Substitutions in a nanobody against a thioredoxin-like protein

The target is a thioredoxin-like fold domain-containing protein from the Parcubacteria group.

Target sequence: MEEKTSRKINVILVASKGCHNCAEVKEILKEISPDFPELDVKETEVTTPEGRELVLKYGILSSPGVIINDELFSMGGATKNELVKKFEELKKSNSQ

Starting nanobody, numbered sequentially along the chain: QVQLVESGGGLVQAGGSLRLSCAASGIRLSNILMAWYRQDPGKQRALVARILDDGNINYDDSVKGRFTISRDNAKNTVHLQMNSLKPEDTAVYYCNAEVLLIGEEYWGQGTQVTVSS

Here is the predicted structure of the unmutated complex.
Amino acid sequence: MEEKTSRKINVILVASKGCHNCAEVKEILKEISPDFPELDVKETEVTTPEGRELVLKYGILSSPGVIINDELFSMGGATKNELVKKFEELKKSNSQ
Amino acid sequence: QVQLVESGGGLVQAGGSLRLSCAASGIRLSNILMAWYRQDPGKQRALVARILDDGNINYDDSVKGRFTISRDNAKNTVHLQMNSLKPEDTAVYYCNAEVLLIGEEYWGQGTQVTVSS
Repeated sequence: MEEKTSRKINVILVASKGCHNCAEVKEILKEISPDFPELDVKETEVTTPEGRELVLKYGILSSPGVIINDELFSMGGATKNELVKKFEELKKSNSQ
Repeated sequence: QVQLVESGGGLVQAGGSLRLSCAASGIRLSNILMAWYRQDPGKQRALVARILDDGNINYDDSVKGRFTISRDNAKNTVHLQMNSLKPEDTAVYYCNAEVLLIGEEYWGQGTQVTVSS
């Protein structure tokens, strides 16, 4: 049995400095991460080369951009319920 | 690399129609501010039509009722349907994308529209 090597849920948070909604999403991800050990969360800032490329690739209009498994999930923010629902969907798919 | 490429310009008789297309690569157009501008010789580019991120549309008064801007998210394109063309619509037309989050702006090469009497 491979130990908990089910596929990770890759989350990229594309954020700006001084962004209230970015801070809120970070706090939500921190709060729920014990319930979702599959999460691999990375953050990048919009002015870095990496962040700029993601803004262009996904058409992110406002921070934070939340990218989950290479698909734009939300921009400008996300609620806890929205994130939990999405992660539960992905967790169920990955364990099949 | 972001690239915008206009097409659909050309020569048309007054009263005719043209459909301009702007195809994008290196950028998703679905969520950004897109516009068509025109440029007359020796002048700055002037706004013709703009489609905002929320879908709201602004037109210059001179083209209202004749021109329609639209976005095709599946093809990653923006279009300008130009009806009831007049000689004064003759200009180079440019596609513009503005990415406010990173403070960047992109332009196509321009396409000539010429309306003959």

The structures and binding effects described here, however plausible, are computed predictions and have not been measured.

Q: The first step puts isoleucine in place of the binder's Arg28 (CDR1) and glutamine in place of Tyr106 (CDR3). Arg28 shares a backbone hydrogen bond with target Leu56 and rests against Lys57 and Tyr58, while Tyr106 hydrogen-bonds to target Arg52 and touches Leu56. Is the variant predicted to bind worse than the starting design?

A: Yes, worse, and it cannot be placed reliably on the target. Losing the tyrosine ring may matter, but either substitution could be responsible. The starting design remains the incumbent, the best so far.

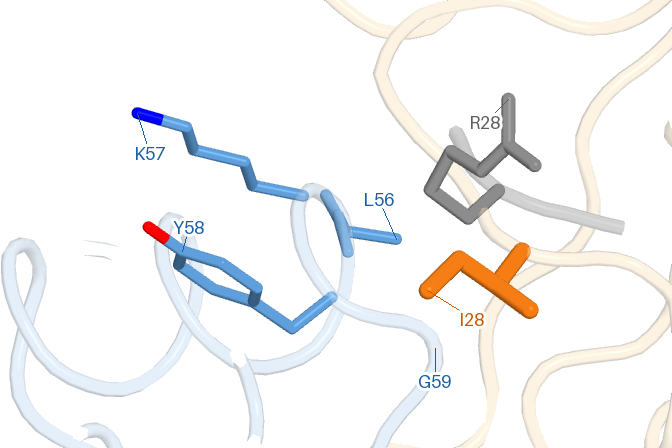
Isoleucine in place of Arg28 near target Leu56, Lys57 and Tyr58, with the old side chain gray, the new one orange and target residues blue. In every panel, a dashed line is a polar contact in that particular model; the discussion ignores those that don't recur across predictions.

Q: Valine replaces Ile27 (CDR1), which touches target Leu56; asparagine replaces Asp53 (CDR2), which touches target Leu61; and tryptophan replaces Glu104 (CDR3), which forms a salt bridge with target Arg52. Does predicted binding drop?

A: Yes, it drops, and no dependable binding arrangement emerges. Tryptophan cannot pair its charge with arginine as glutamate does, a plausible cause, though not an isolated one.

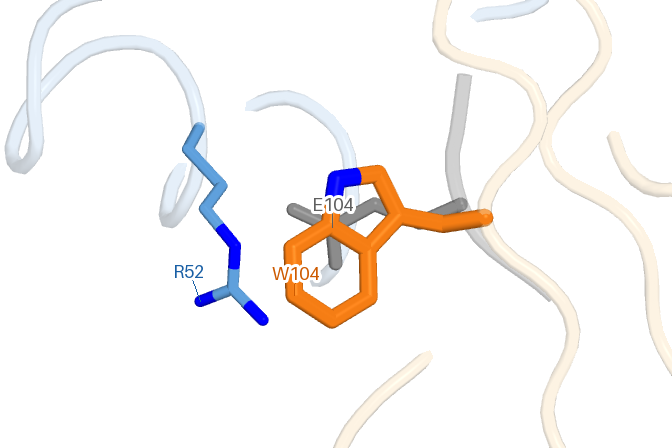
Tryptophan in place of Glu104 beside target Arg52, overlaid on the earlier design's pose.

Q: This step tries alanine in place of Arg28, proline in place of Ile32 (CDR1) and tyrosine in place of Leu101 (CDR3). On the target, Arg28 meets Leu56, Lys57 and Tyr58, Ile32 lies against Gly59, and Leu101 nestles among Val46, Val55, Ile60, Leu61 and Ser62. Is the binder likely to become stickier?

A: No, it is predicted to be less sticky, with an uncertain position on the target. Tyrosine may be too bulky for the leucine's pocket, or proline may distort CDR1.

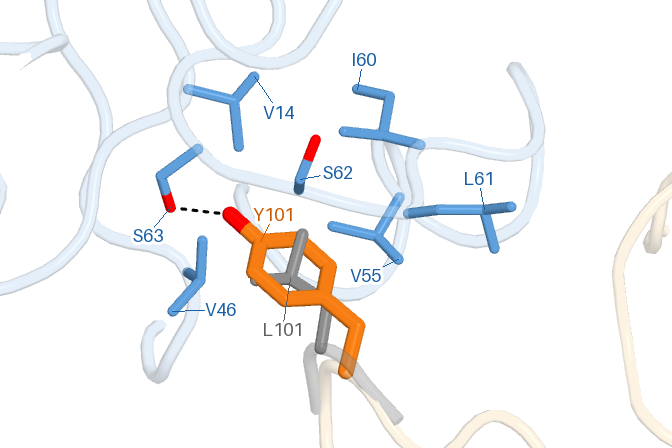
Tyrosine in place of Leu101 among target Val46, Val55, Ile60, Leu61 and Ser62.

Q: With only glutamate in place of Tyr106, the partner of target Arg52 and Leu56, does the binder hold the target more or less avidly?

A: Less avidly, by prediction, and the modelled complex is unreliable. An acid near an arginine might look attractive, but the result suggests that charge cannot make up for a ring that covers Leu56 while its hydroxyl reaches Arg52.

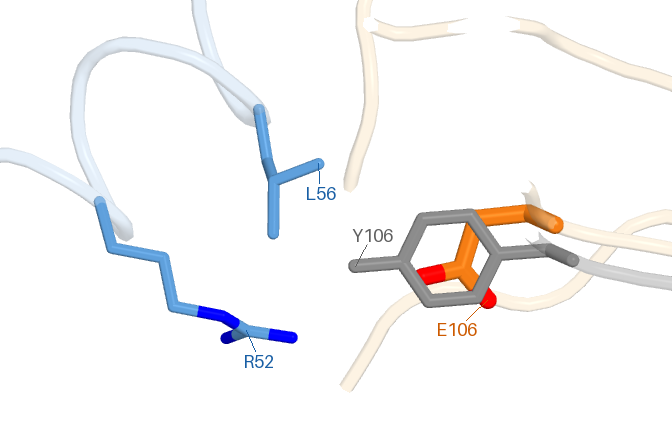
Glutamate in place of Tyr106 near target Arg52 and Leu56.

Q: Proline goes in place of Ile32, which touches target Gly59, and lysine in place of Tyr106, which meets target Arg52 and Leu56. Is this estimated to strengthen, weaken or preserve binding?

A: It weakens binding, by this estimate, and leaves the docking unclear. Proline may contribute, but glutamine, glutamate and lysine at 106 have now all accompanied a loss. That points to the missing ring more than to any one charge.

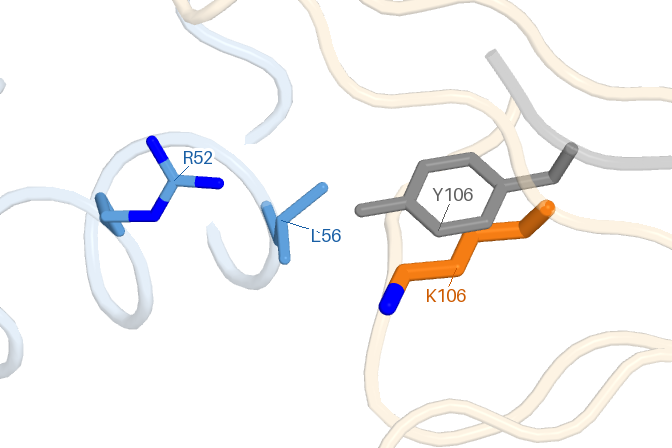
Lysine in place of Tyr106 near target Arg52 and Leu56.

Q: Alanine replaces Gly26 (CDR1), which only grazes target Leu56, and glutamate replaces Ile102 (CDR3), which sits against target Val55 and Leu56. Is complex formation favoured or disfavoured?

A: Strongly disfavoured in the prediction, with no trustworthy placement. Pressing a carboxylate against two hydrophobic side chains would strip it of water with little in return. That seems the likelier cause, although losing the flexible glycine may also hurt.

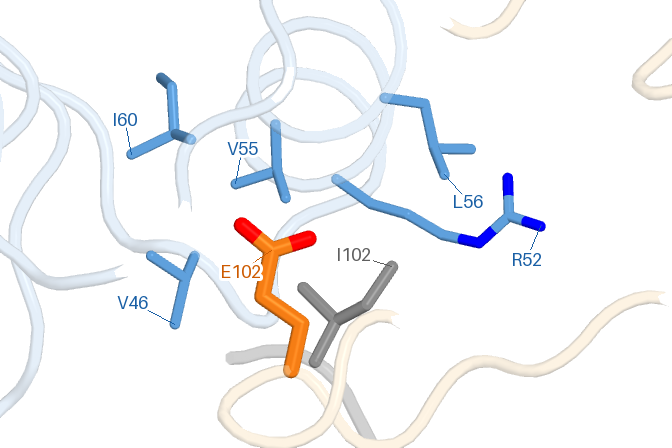
Glutamate in place of Ile102 near target Val55 and Leu56, overlaid on the earlier design's pose.

Q: Leucine replaces Asp53, next to target Leu61; methionine replaces Leu101, in the pocket around target Val55 and Ile60; and aspartate replaces Glu104, the partner of target Arg52. Is the variant predicted to bind worse than the incumbent?

A: Yes, worse, and its contacts cannot be read with confidence. Aspartate keeps the charge but has less reach, and methionine stays hydrophobic but loses leucine's branching. Shape may therefore matter as well as chemical class, though the substitutions cannot be judged separately.

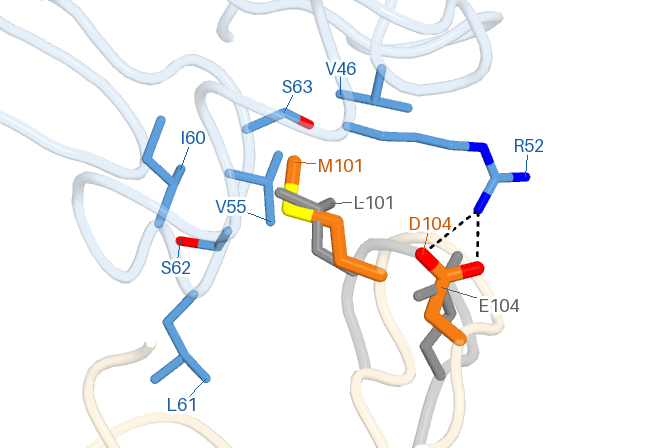
Methionine in place of Leu101 and aspartate in place of Glu104, with target Val46, Arg52, Val55, Ile60 and Leu61.

Q: Judge alanine in place of Ile27, which leans on target Leu56. Does predicted binding drop?

A: No, it holds about steady. Ala27 still touches Leu56, so the extra bulk of isoleucine appears to add little here. The starting design stays the incumbent.

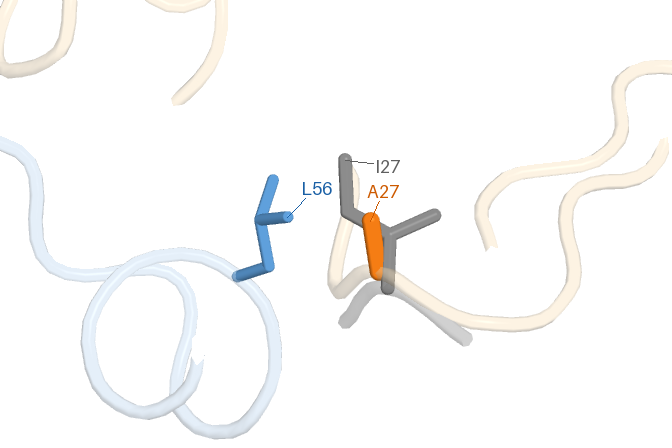
Alanine in place of Ile27 beside target Leu56.

Q: Glutamate replaces Arg28, which has the backbone bond to target Leu56 and touches Lys57 and Tyr58. Isoleucine replaces Leu29 (CDR1), which has no lasting target contact. Is the binder likely to become stickier?

A: Yes, it is predicted to be stickier, and both substitutions enter the incumbent. Glu28 keeps the backbone bond and the Tyr58 contact but no longer touches Lys57, and Ile29 stays off the target. Removing a positive charge near Lys57 may ease repulsion, although no new salt bridge appears and Ile29 could instead help by shaping the loop.

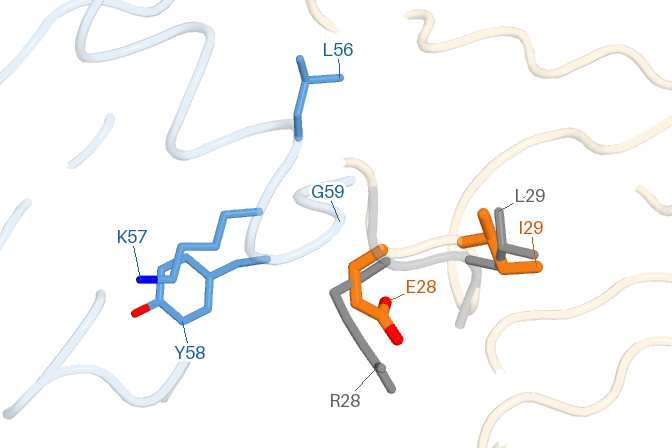
Glutamate in place of Arg28 and isoleucine in place of Leu29, near target Leu56, Lys57 and Tyr58.

Q: The binder's Leu100 (CDR3) makes no consistent contact with the target. With glutamate in its place, is binding more or less avid?

A: More avid, the prediction says, and Glu100 is carried forward. It makes no consistent contact either, so the contacts do not explain the gain. An effect on the loop that presents Leu101 and Ile102 is one possibility.

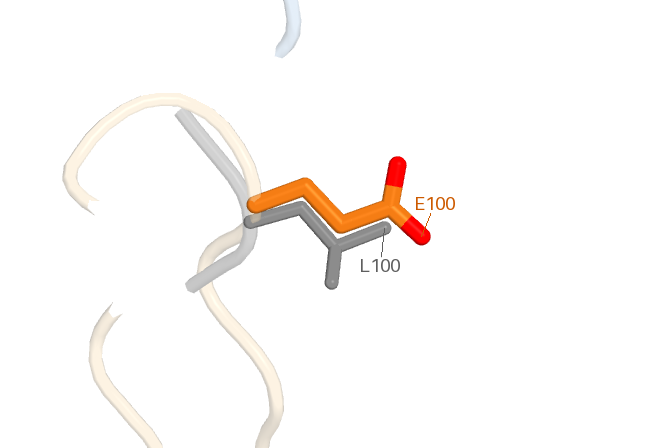
Glutamate in place of Leu100, with no target residue close enough to be drawn.

Q: Serine goes in place of Gly103, another CDR3 residue without a regular partner on the target. Is this estimated to strengthen, weaken or preserve binding?

A: It roughly preserves binding, by this estimate. Ser103 also stays clear of the target, and the loop seems to tolerate a small side chain here. The incumbent keeps its glycine.

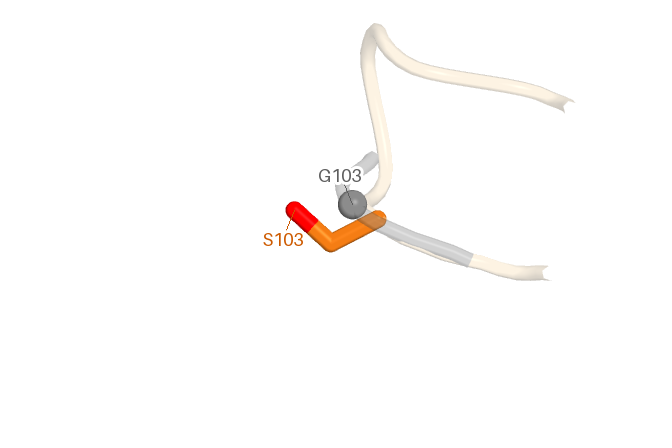
Serine in place of Gly103, with no target residue close enough to be drawn.

Q: Leucine replaces Ile27, which touches target Leu56. In CDR2, aspartate replaces the binder's Leu52, which has no stable target contact, and glycine replaces Asp53, which touches target Leu61. Is complex formation favoured or disfavoured?

A: Favoured in the prediction, and all three join the incumbent. Leu27 still meets Leu56, neither Asp52 nor Gly53 holds on to the target, and the binder's Val99 now touches Leu56 too. Closer packing around Leu56 may help, as may removing an acid from beside hydrophobic Leu61, but no single substitution can take the credit.

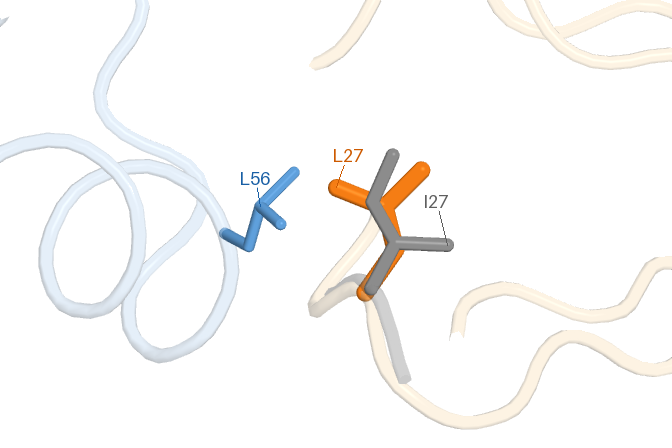
Leucine in place of Ile27 beside target Leu56.

Q: With threonine in place of Ile32, which lies against target Gly59, is the variant predicted to bind worse than the incumbent?

A: Yes, far worse. Thr32 keeps no steady contact with the target. Glycine leaves its backbone open to close packing, and the smaller, more polar threonine probably cannot cover it as isoleucine does. A modest-looking contact can evidently matter a great deal.

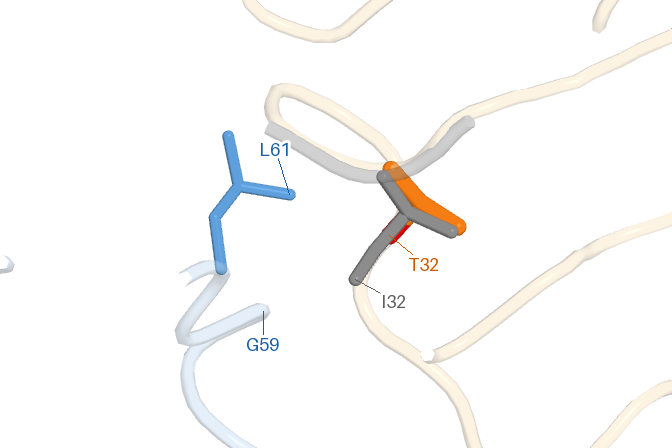
Threonine in place of Ile32 near target Gly59 and Leu61.

Q: Phenylalanine replaces Leu27, which touches target Leu56; asparagine replaces Glu28, which meets target Leu56 and Tyr58; and tyrosine replaces Leu101 in its pocket around target Val55 and Ile60. Does predicted binding drop?

A: Yes, it drops sharply, and no convincing complex is found. Both variants carrying Tyr101 lose ground, consistent with a pocket too tight for the ring, but each has other substitutions that could be at fault.

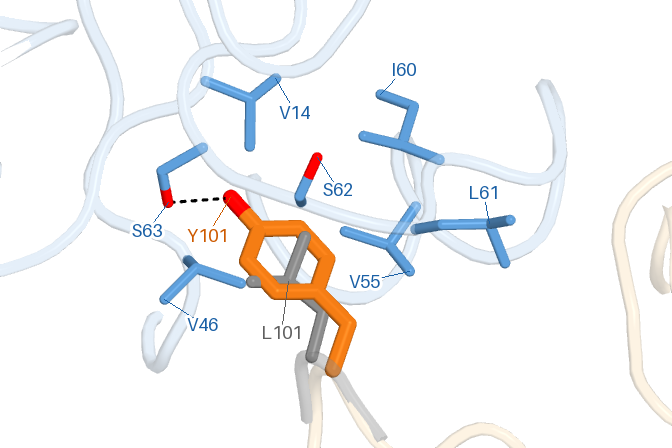
Tyrosine in place of Leu101 among target Val46, Val55, Ile60, Leu61 and Ser62.

Q: In CDR3, glutamate replaces the pocket-filling Leu101; valine replaces Ile102, which in the incumbent touches target Arg52, Val55 and Leu56; and glutamate replaces Tyr106, the partner of target Arg52 and Leu56. Is the binder likely to become stickier?

A: No, it is predicted to be much less sticky, and its placement is doubtful. Glu106 was unfavourable alone, and a charge in the largely hydrophobic pocket plausibly adds to the cost. The shorter valine's share is unknown.

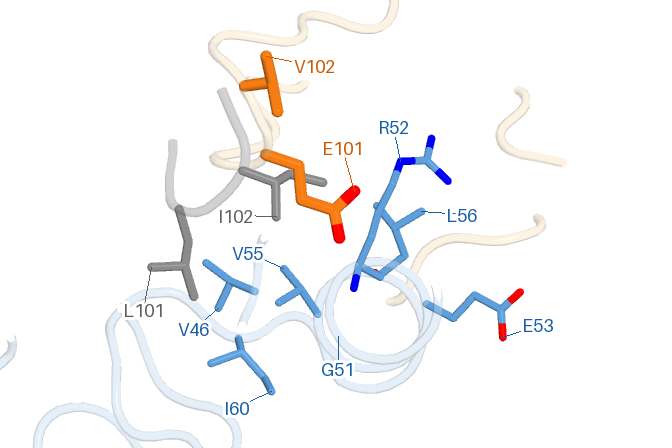
Glutamate in place of Leu101 and valine in place of Ile102, near target Val46, Val55, Leu56 and Ile60, overlaid on the earlier design's pose.

Q: The binder's Glu104 lies along target Arg52 and forms a salt bridge with it. With proline in its place, is binding more or less avid?

A: Far less avid in the model, which gives no reliable bound position. Proline removes the charge and restricts the backbone, so either effect could be at work. The losses in variants carrying tryptophan or aspartate here also fit a need for glutamate's charge and reach.

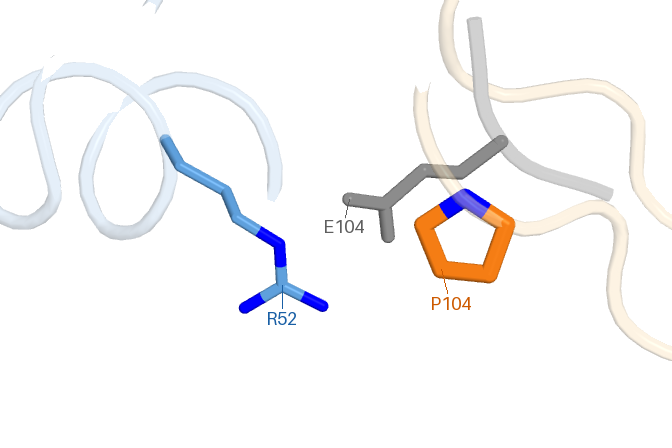
Proline in place of Glu104 beside target Arg52, overlaid on the earlier design's pose.

Q: Isoleucine returns in place of Leu27, beside target Leu56, and arginine in place of Glu28, which meets target Leu56 and Tyr58. Leucine replaces Ile102, which touches target Arg52, Val55 and Leu56. Is this estimated to strengthen, weaken or preserve binding?

A: It weakens binding, by this estimate. Ile27 and Arg28 keep the same partners and Leu102 additionally reaches target Val46, but the binder's Tyr106 loses its contact with Leu56. That loss, or the restored positive charge at 28, may outweigh the added contact. The incumbent stands.

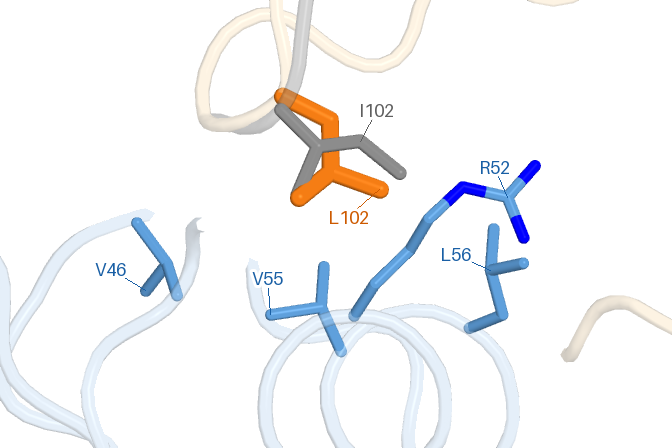
Leucine in place of Ile102 near target Val46, Arg52, Val55 and Leu56.

The best design overall carries Leu27, Glu28, Ile29, Asp52, Gly53 and Glu100. It is predicted to bind far better than the starting nanobody, and its modelled interface is moderately confident.

Final sequence: QVQLVESGGGLVQAGGSLRLSCAASGLEISNILMAWYRQDPGKQRALVARIDGDGNINYDDSVKGRFTISRDNAKNTVHLQMNSLKPEDTAVYYCNAEVELIGEEYWGQGTQVTVSS

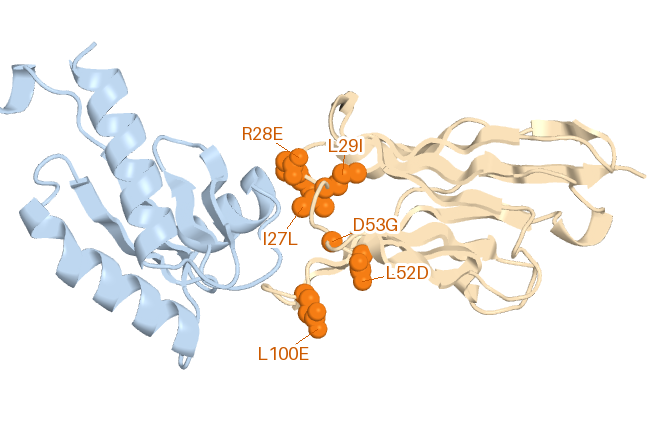
The final complex, with the target pale blue, the binder pale orange and side chains that differ from the start as orange spheres.

On this target, the predictions favour hydrophobic cover around Leu56, supplied by the binder's Val2, Leu27, Val99, Ile102 and Tyr106, with room for a smaller residue at 27. They favour leucine at binder position 101 for the pocket formed by target Val46, Val55, Ile60, Leu61 and Ser62, and isoleucine at 32 against target Gly59. Target Arg52 is best met by glutamate at 104 and tyrosine at 106. In CDR1, Glu28 holds target Leu56 through a backbone hydrogen bond, while Asn31 bonds to the backbone of target Gly59 and touches Met75.

The predictions argue most directly against threonine at 32, proline at 104 and glutamate at 106. From combined substitutions, they also caution against charge at 101 or 102 and an aromatic ring at 101. They favour leaving those central contacts intact and varying nearby loop positions, where even a residue that makes no steady contact, such as Glu100, can improve predicted binding.